# Designing a minibinder around a tryptophan loop

A tryptophan sits in a loop of our target, with a tyrosine and an alanine just before it and an arginine just after. That short stretch offers a binder aromatic rings, a positive charge and backbone groups available for hydrogen bonding. The target is a flavodoxin domain-containing protein from Eubacteriales, possibly just one domain of it, and the binder is a 91-residue minibinder.

Target sequence: MILYFTGTGNSRHIANRIAAATGDTVTDIGARIKAGDTSAVVTDGKAVFVTPTYAWRIPKIVENWIRAVDFDGAEKAWFVMDCGGEIGNAAKYNRRLCADKGIAYMGTA

Starting binder: SASEISYSRGEVQLRVNLGGRSPATFFDISRAELRKSGRFTARDMTVSIDDDGNEIATVIARPNDPDLSEEDALDAFSEVMNSAEDGYFYN

This is the structural model for those sequences.
């Protein structure tokens, strides 16, 4: 499953490219947040989070949503971050989020 | 959009393309978040134009704890400025 949050549409474009290449379903995190929807998300064992980069991190509102949602069947997670620079320290924060959720951290790109 | 943070000479810096949105509003939010944290003193807040013609906001701050390591300063500043960008871009 590809899950995206976008401010300017760029993360949606990236998410749609990944989904077209893999045949995965796409989930709009921004729409769920606006609706107050923290209901469980069912995956096939894989989650790909596509977000902008706010000071080496995914947006706080996205992190809070991920922490509030049960990801049924999710075993592995990847992060694809829209950034103009280094993402190395982003990996530290994303790895900790995955550990707290009990999901295997697979990487940040 | 993507933002970058860095450390130089005891100061932390954020650079961000605001996508044509108000720099003054971003700076007001940044001041509020820096003050709320109690961990940084704002040193400078400026707008410049990059090589592609984008307006870039720069925020420079100094850790209130002078003994804070570079790694710990960047980690804390990342958290503060993530909250500032979150409040600015979402709202």
């Amino acid at each position: 499953m590809i899950l995206y949050f976008t401010g300017t549409g760029n993360s949606r474009h990236i998410a749609n490219r990944i989904a077209a290449a893999t045949g995965d379903t796409v989930t709009d995190i921004g729409a769920r947040i606006k609706a107050g929807d923290t209901s469980a998300v069912v995956t096939d064992g894989k989650a790909v989070f596509v977000t902008p980069t706010y000071a080496w991190r995914i947006p706080k509102i996205v992190e809070n949503w991920i922490r509030a949602v049960d990801f049924d069947g999710a075993e592995k997670a990847w992060f694809v971050m829209d950034c103009g620079g280094e993402i190395g320290n982003a990996a530290k924060y994303n790895r900790r989020l995955c550990a707290d959720k009990g999901i295997a951290y697979m990487g940040t790109a | 959009s993507a933002s970058e943070i860095s450390y130089s000479r005891g100061e932390v810096q954020l650079r961000v393309n605001l996508g044509g949105r108000s720099p003054a509003t971003f700076f007001d939010i940044s001041r509020a978040e820096l003050r709320k944290s109690g961990r940084f003193t704002a040193r400078d807040m400026t707008v410049s134009i990059d090589d592609d013609g984008n307006e870039i906001a720069t925020v420079i701050a100094r850790p209130n704890d002078p003994d804070l390591s570079e790694e710990d300063a960047l980690d804390a500043f990342s958290e503060v400025m993530n909250s500032a960008e979150d409040g600015y871009f979402y709202n």

All structures and binding outcomes here are computed, not measured.

The tryptophan is target W56. At the start, the binder's first strand lies beside it and A55, while the binder's second helix runs past target Y93, R57, Y54 and I61. In each step, a script makes swaps in the best design so far, which we call the template. Swaps always name binder residues, and since they come in pairs, an outcome belongs to the pair.

## Step 1: G19→H and D86→Q

Following G19→H and D86→Q, the binder is predicted to bind far more strongly. Binder D86 hydrogen-bonds to the backbone of target K60 and I61. Glutamine keeps those bonds and the packing on Y54 and I61, though it stops packing on K60. A neutral amide may suit these greasy neighbors better than a charge does.

Loop position 19 has no steady target contact before or after, but its contribution can't be excluded. Elsewhere, binder E71 gains a salt bridge to target K92, while binder D75 loses its own to R57. Both swaps enter the template.

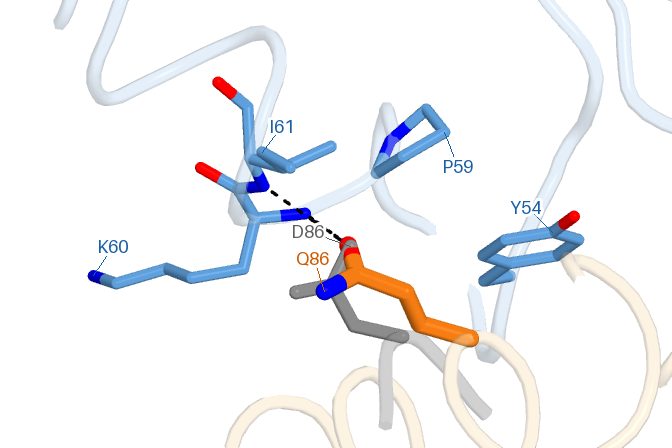
D86→Q beside target Y54, K60 and I61, with the old side chain in gray, the new one in orange and target residues in blue. Dashes in these pictures mark polar contacts in a single prediction; only those that persist from model to model count as bonds in the text.

## Step 2: L74→F and E85→I

For the L74→F and E85→I variant, predicted affinity falls far below the template's. Both positions are on the second helix. Phenylalanine packs on target W56, as leucine does. Isoleucine at 85 lies against target Y54 and A55, but it cannot make glutamate's hydrogen bond to the A55 backbone. That missing bond is a plausible cost, as is the extra bulk at 74. The template stays.

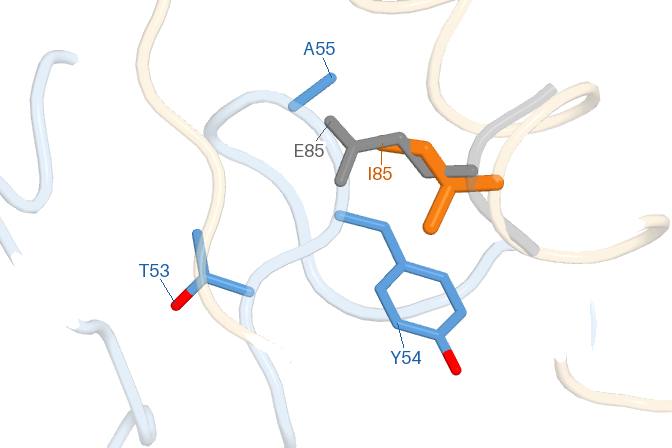
E85→I beside target T53, Y54 and A55.

## Step 3: S78→V and N82→S

If S78→V and N82→S are made, binding is likely to be much poorer. In mid-helix, binder S78 hydrogen-bonds to target R57 and the A55 backbone, and N82 to the backbone of Y54, I58 and K60. Valine offers only packing, on W56, R57 and Y93, while the shorter serine at 82 hardly reaches the target. New polar contacts from binder E79 and S83 apparently cannot replace this network. Neither swap is kept.

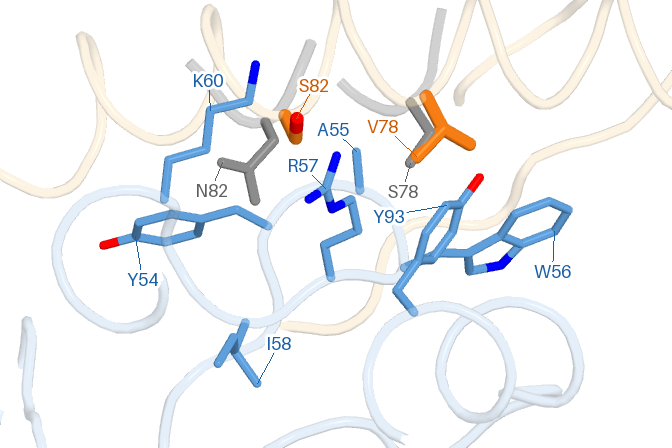
S78→V and N82→S along target Y54 to I58, with K60 and Y93.

## Step 4: E4→D and N82→F

With E4→D and N82→F, predicted binding is far weaker, and the complex has no reliable modelled arrangement. Binder E4, on the first strand, only grazes target E86 in the template. The likelier problem is at 82, where a bulky ring cannot supply asparagine's hydrogen bonds to the target backbone. We keep the template.

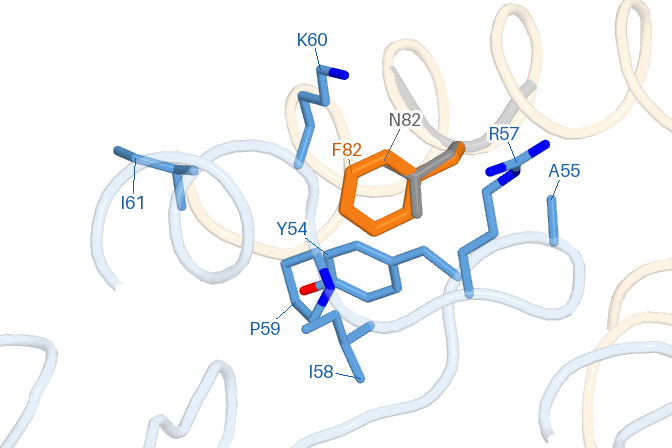
N82→F, laid onto the earlier design's pose, near target Y54, R57, I58 and K60.

## Step 5: N17→D and L74→I

The N17→D and L74→I variant rises above the template in predicted affinity. Position 17, on the second strand, has no lasting target contact either way. Isoleucine at 74 packs on target W56 just as leucine does, and its branched shape may fit the ring better. Binder S3 also gains a backbone hydrogen bond to W56, although binder E4 moves close to the like-charged target E86. The contacts don't single out a cause, and both swaps carry forward.

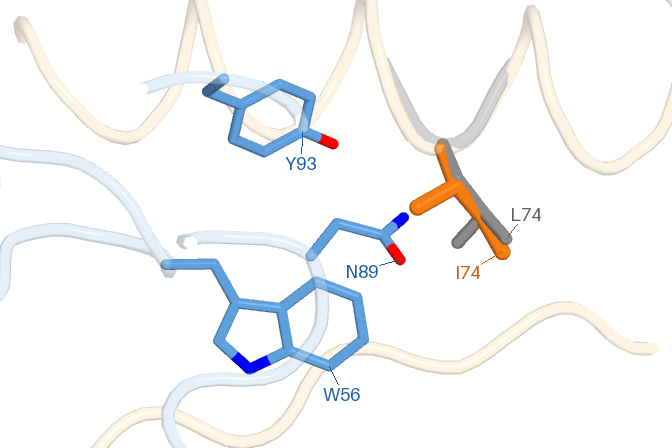
L74→I beside target W56, N89 and Y93.

## Step 6: S3→T and Q86→I

Make S3→T and Q86→I, and binding is expected to be poorer. On the first strand, threonine trades serine's bond with target W56 for packing on A55 and a backbone bond with target E86. Isoleucine at binder position 86 packs on target Y54, P59, K60 and I61 but gives up the hydrogen bonds to their backbone. Broader greasy contact seems a poor exchange for those bonds. The template is unchanged.

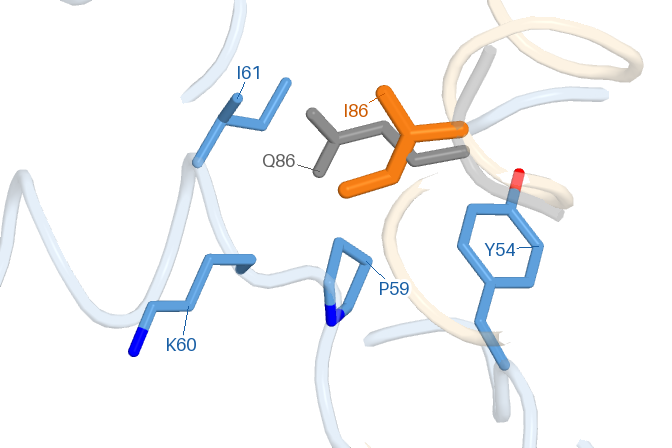
Q86→I against target Y54, P59, K60 and I61.

## Step 7: S3→N and Q86→Y

Following S3→N and Q86→Y, the modelled binder binds more weakly. Asparagine rests on target A55 without the W56 bond. Tyrosine reaches target F5 as well as Y54 and I61, but it too forfeits the bonds to the K60 and I61 backbone. As in step 6, both positions lose their original hydrogen bonds, so either could be responsible. We drop both swaps.

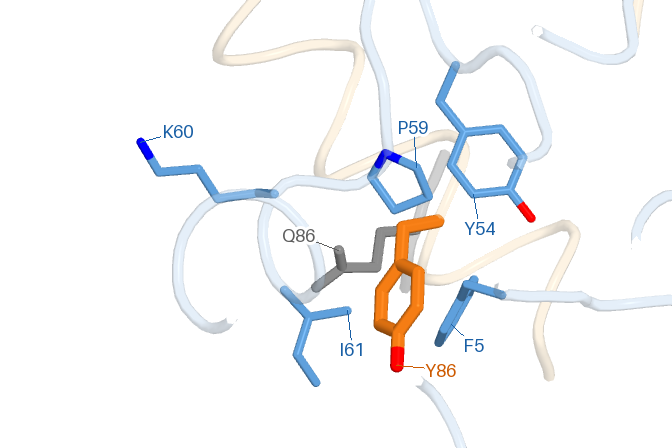
Q86→Y among target F5, Y54, K60 and I61.

## Step 8: I5→L and S78→A

For I5→L with S78→A, predicted affinity falls sharply, and no dependable binding pose emerges. In the template, the first strand's I5 packs on target A55 and W56. Leucine is a conservative replacement, whereas alanine removes the hydroxyl that S78 offers to R57 and the A55 backbone. That makes 78 the stronger suspect, without proving it. The template stands.

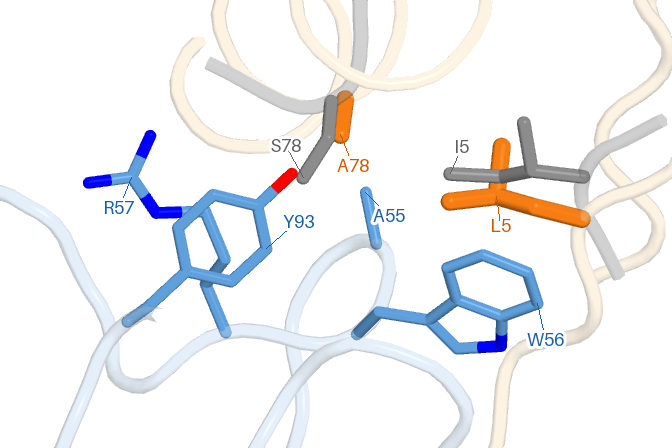
I5→L and S78→A near target A55, W56, R57 and Y93.

## Step 9: I5→F and S78→F

If I5→F and S78→F are made, binding is likely to be far poorer. Again the placement is too uncertain to read new contacts from. Both original side chains sit against the target's A55–R57 stretch, so large rings could crowd it, and phenylalanine also lacks the serine hydroxyl. Neither swap carries forward.

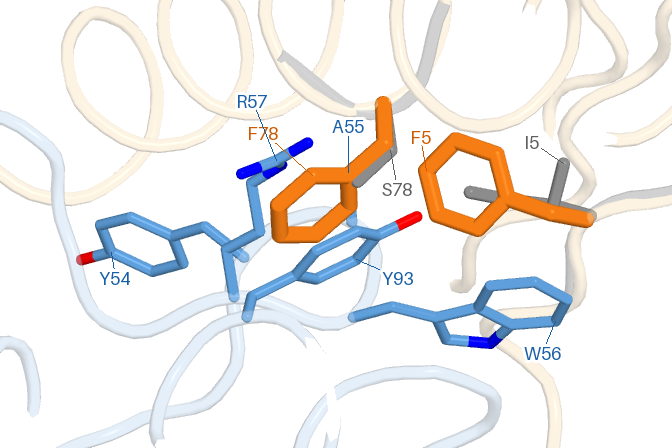
I5→F and S78→F, laid onto the earlier design's pose, near target A55, W56, R57 and Y93.

## Step 10: E4→K and I5→V

After E4→K and I5→V, the binder is predicted to bind much more weakly. Lysine looks attractive on paper because it removes a negative charge beside target E86, but it packs on W56 and forms no salt bridge. The smaller valine holds A55 and loses W56, and binder S3 loses its bond to W56 too. A disturbed fit around the tryptophan probably outweighs any relief of repulsion. The template stays.

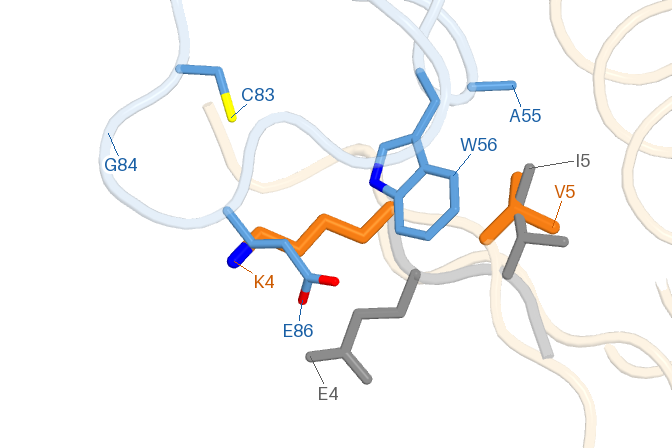
E4→K and I5→V near target A55, W56 and E86.

## Step 11: F77→M and Y90→L

For the F77→M and Y90→L variant, computed affinity rises. At the end of the second helix, binder Y90 packs on target F5 and I61. Leucine keeps F5 and exchanges I61 for Y54, suggesting that a compact hydrophobic side chain fits well between those rings. Position 77 makes no steady target contact with either residue, though it could act through the binder's own packing. Both swaps join the template.

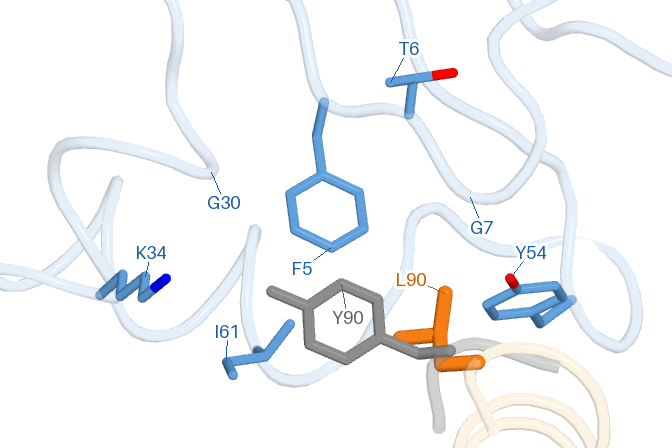
Y90→L near target F5, Y54 and I61.

## Step 12: F89→Y and L90→Y

With F89→Y and L90→Y, binding is likely to be much poorer. Restoring tyrosine at 90 brings back the contact with target I61 at the expense of Y54. At 89, tyrosine packs on Y54 like phenylalanine, with no hydrogen bond to the target for its added hydroxyl. The result fits a preference for leucine at 90, but the contacts don't explain so large a drop. Both swaps are discarded.

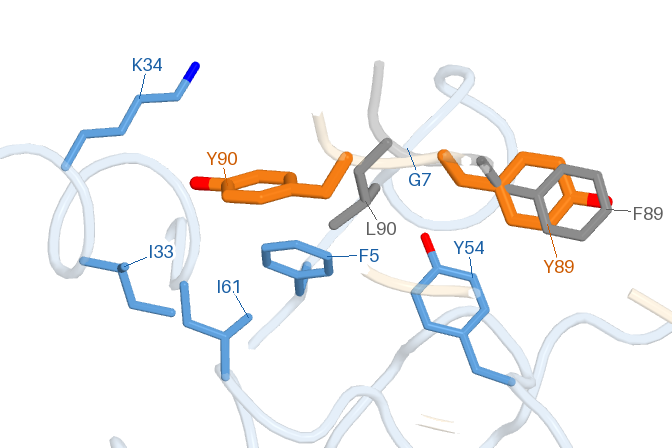
F89→Y and L90→Y near target F5, Y54 and I61.

## Step 13: E79→L and L90→F

Following E79→L and L90→F, predicted binding is far weaker. Phenylalanine packs on target F5 and K34, becoming another ring at 90 that misses Y54. Further up the helix, binder E79 only skims target R57 and K60, and leucine packs on R57. Removing a negative charge near those positive residues may also hurt. We keep the template.

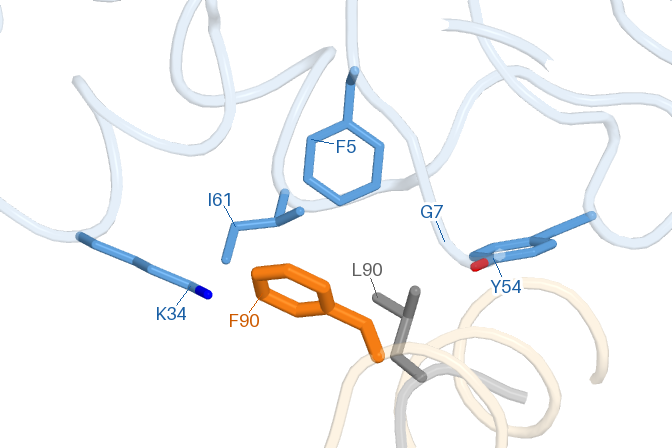
L90→F near target F5, K34 and Y54.

## Step 14: S1→N and E85→Y

The S1→N and E85→Y variant falls far below the template in predicted affinity. At the binder's N terminus, asparagine loses the backbone-to-backbone hydrogen bond that S1 makes with target T53. Tyrosine at 85 keeps the packing on Y54 and A55 but loses the bond to the A55 backbone. Isoleucine does the same in step 2, which suggests that packing alone is not enough here. Neither swap is kept.

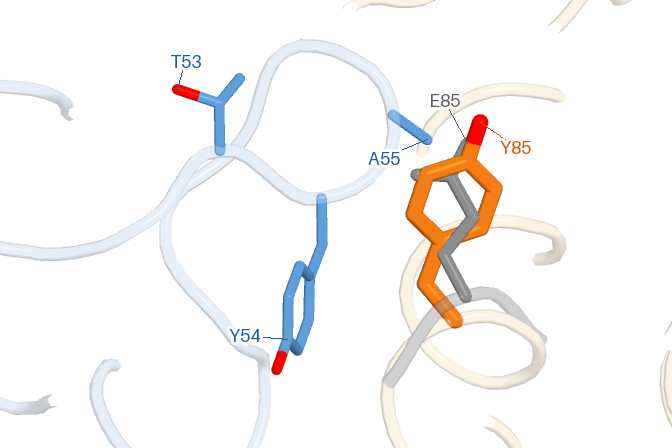
E85→Y beside target T53, Y54 and A55.

## Step 15: D75→E and E79→A

If D75→E and E79→A are made, binding is expected to be far poorer. Binder D75 is a busy helix residue, with a salt bridge to target K92, a hydrogen bond and packing with Y93, and a backbone bond to R57. Glutamate has the same charge yet hardly engages any of them, so length appears to matter. Alanine at 79 removes a nearby negative charge and only brushes R57. The template holds.

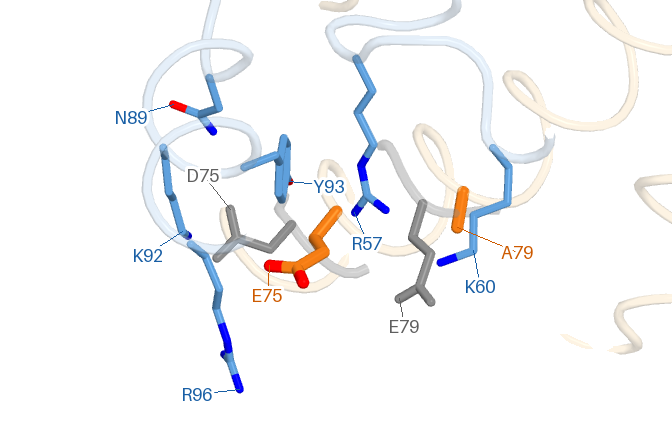
D75→E and E79→A near target R57, K60, K92 and Y93.

## Step 16: E4→I and Q86→N

Following E4→I and Q86→N, predicted binding is much weaker, with no trustworthy pose to inspect. Binder E4 has only slight contact with target W56 in this template. Asparagine keeps glutamine's amide on a shorter arm, which might not reach the K60 and I61 backbone as well. Yet the equally short aspartate reaches it in the starting design, so the cause remains unclear. We drop the pair.

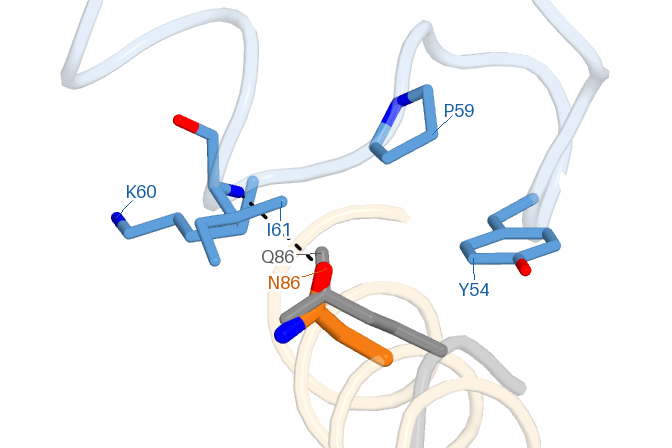
Q86→N near target Y54, K60 and I61.

## Step 17: I5→L and E71→N

For I5→L with E71→N, predicted affinity falls. Leucine preserves the packing on target A55 and W56, although binder S1 loses its bond with T53. On the second helix, asparagine gives up E71's salt bridge to target K92, a plausible cost. Because I5→L allows a defined pose here, it is unlikely to explain step 8 by itself. The template stays.

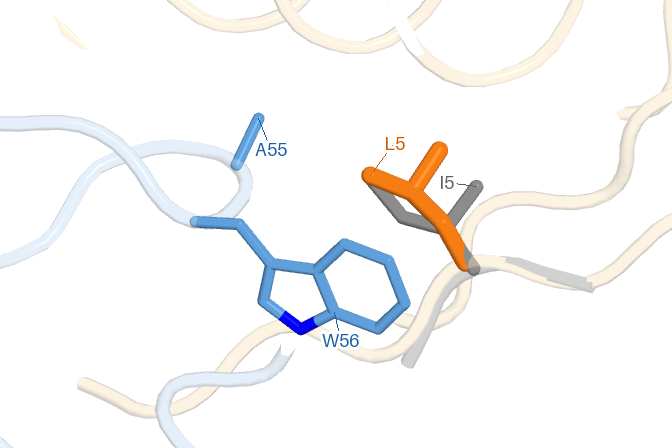
I5→L against target A55 and W56.

## Step 18: E71→Q and L90→M

With E71→Q and L90→M, binding is likely to be poorer. Glutamine has glutamate's length without its charge, and the salt bridge to target K92 fades to a glancing contact. Methionine packs on target F5 but misses Y54. Both losses echo earlier steps, and either could account for the decline. Neither swap is kept.

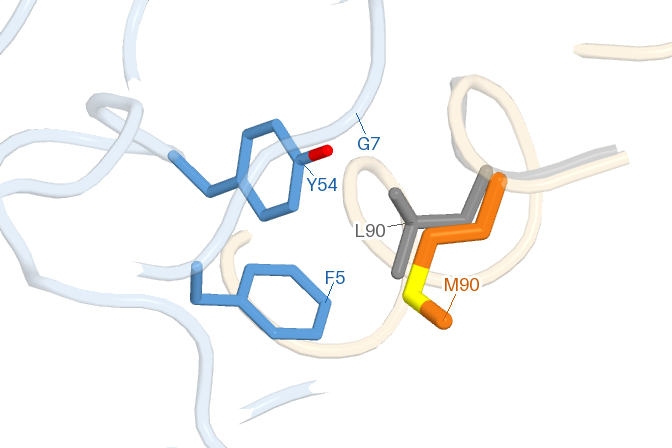
L90→M near target F5, G7 and Y54.

## What this target wants

The best design is the template from step 11, carrying N17→D, G19→H, L74→I, F77→M, D86→Q and Y90→L. It has a confidently modelled interface and is predicted to bind far more strongly than the starting binder.

Final binder: SASEISYSRGEVQLRVDLHGRSPATFFDISRAELRKSGRFTARDMTVSIDDDGNEIATVIARPNDPDLSEEDAIDAMSEVMNSAEQGYFLN

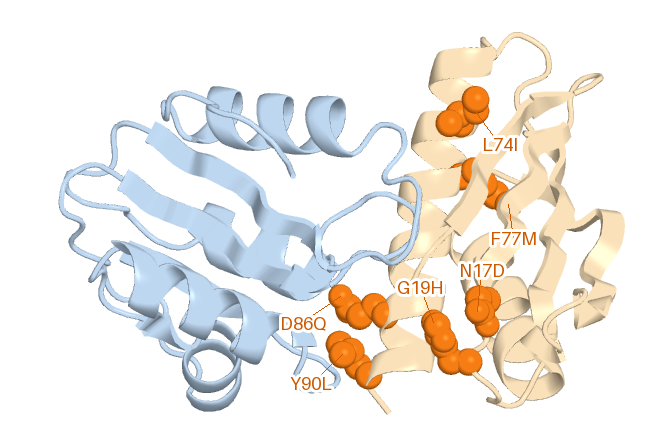
The final complex, with the target in pale blue, the binder in pale orange and side chains that differ from the start as orange spheres.

The predictions favor a polar center that hydrogen-bonds to the target's backbone. Binder S78 provides a small hydroxyl for A55 and the R57 side chain, N82 an amide for Y54, I58 and K60, E85 a carboxylate for A55, and Q86 a longer amide for K60 and I61. The N-terminal S1 and S3 add backbone bonds with T53 and W56.

Around that center, the predictions favor branched hydrophobic side chains, with binder I5 and I74 on target W56 and L90 between target F5 and Y54. Binder F89 adds a ring against Y54. Target K92 appears to want acidic partners, namely glutamate at binder position 71 and the shorter aspartate at 75, which also bonds to Y93.

Since every swap has a partner, these preferences are inferences. The predictions argue against trading the central hydrogen bonds for greasy contact, putting aromatic rings at binder positions 5, 74 or 90, neutralizing E71 or lengthening D75. Even lightly touching residues deserve care, as every variant that replaces binder E4 or E79 is predicted to bind far more weakly.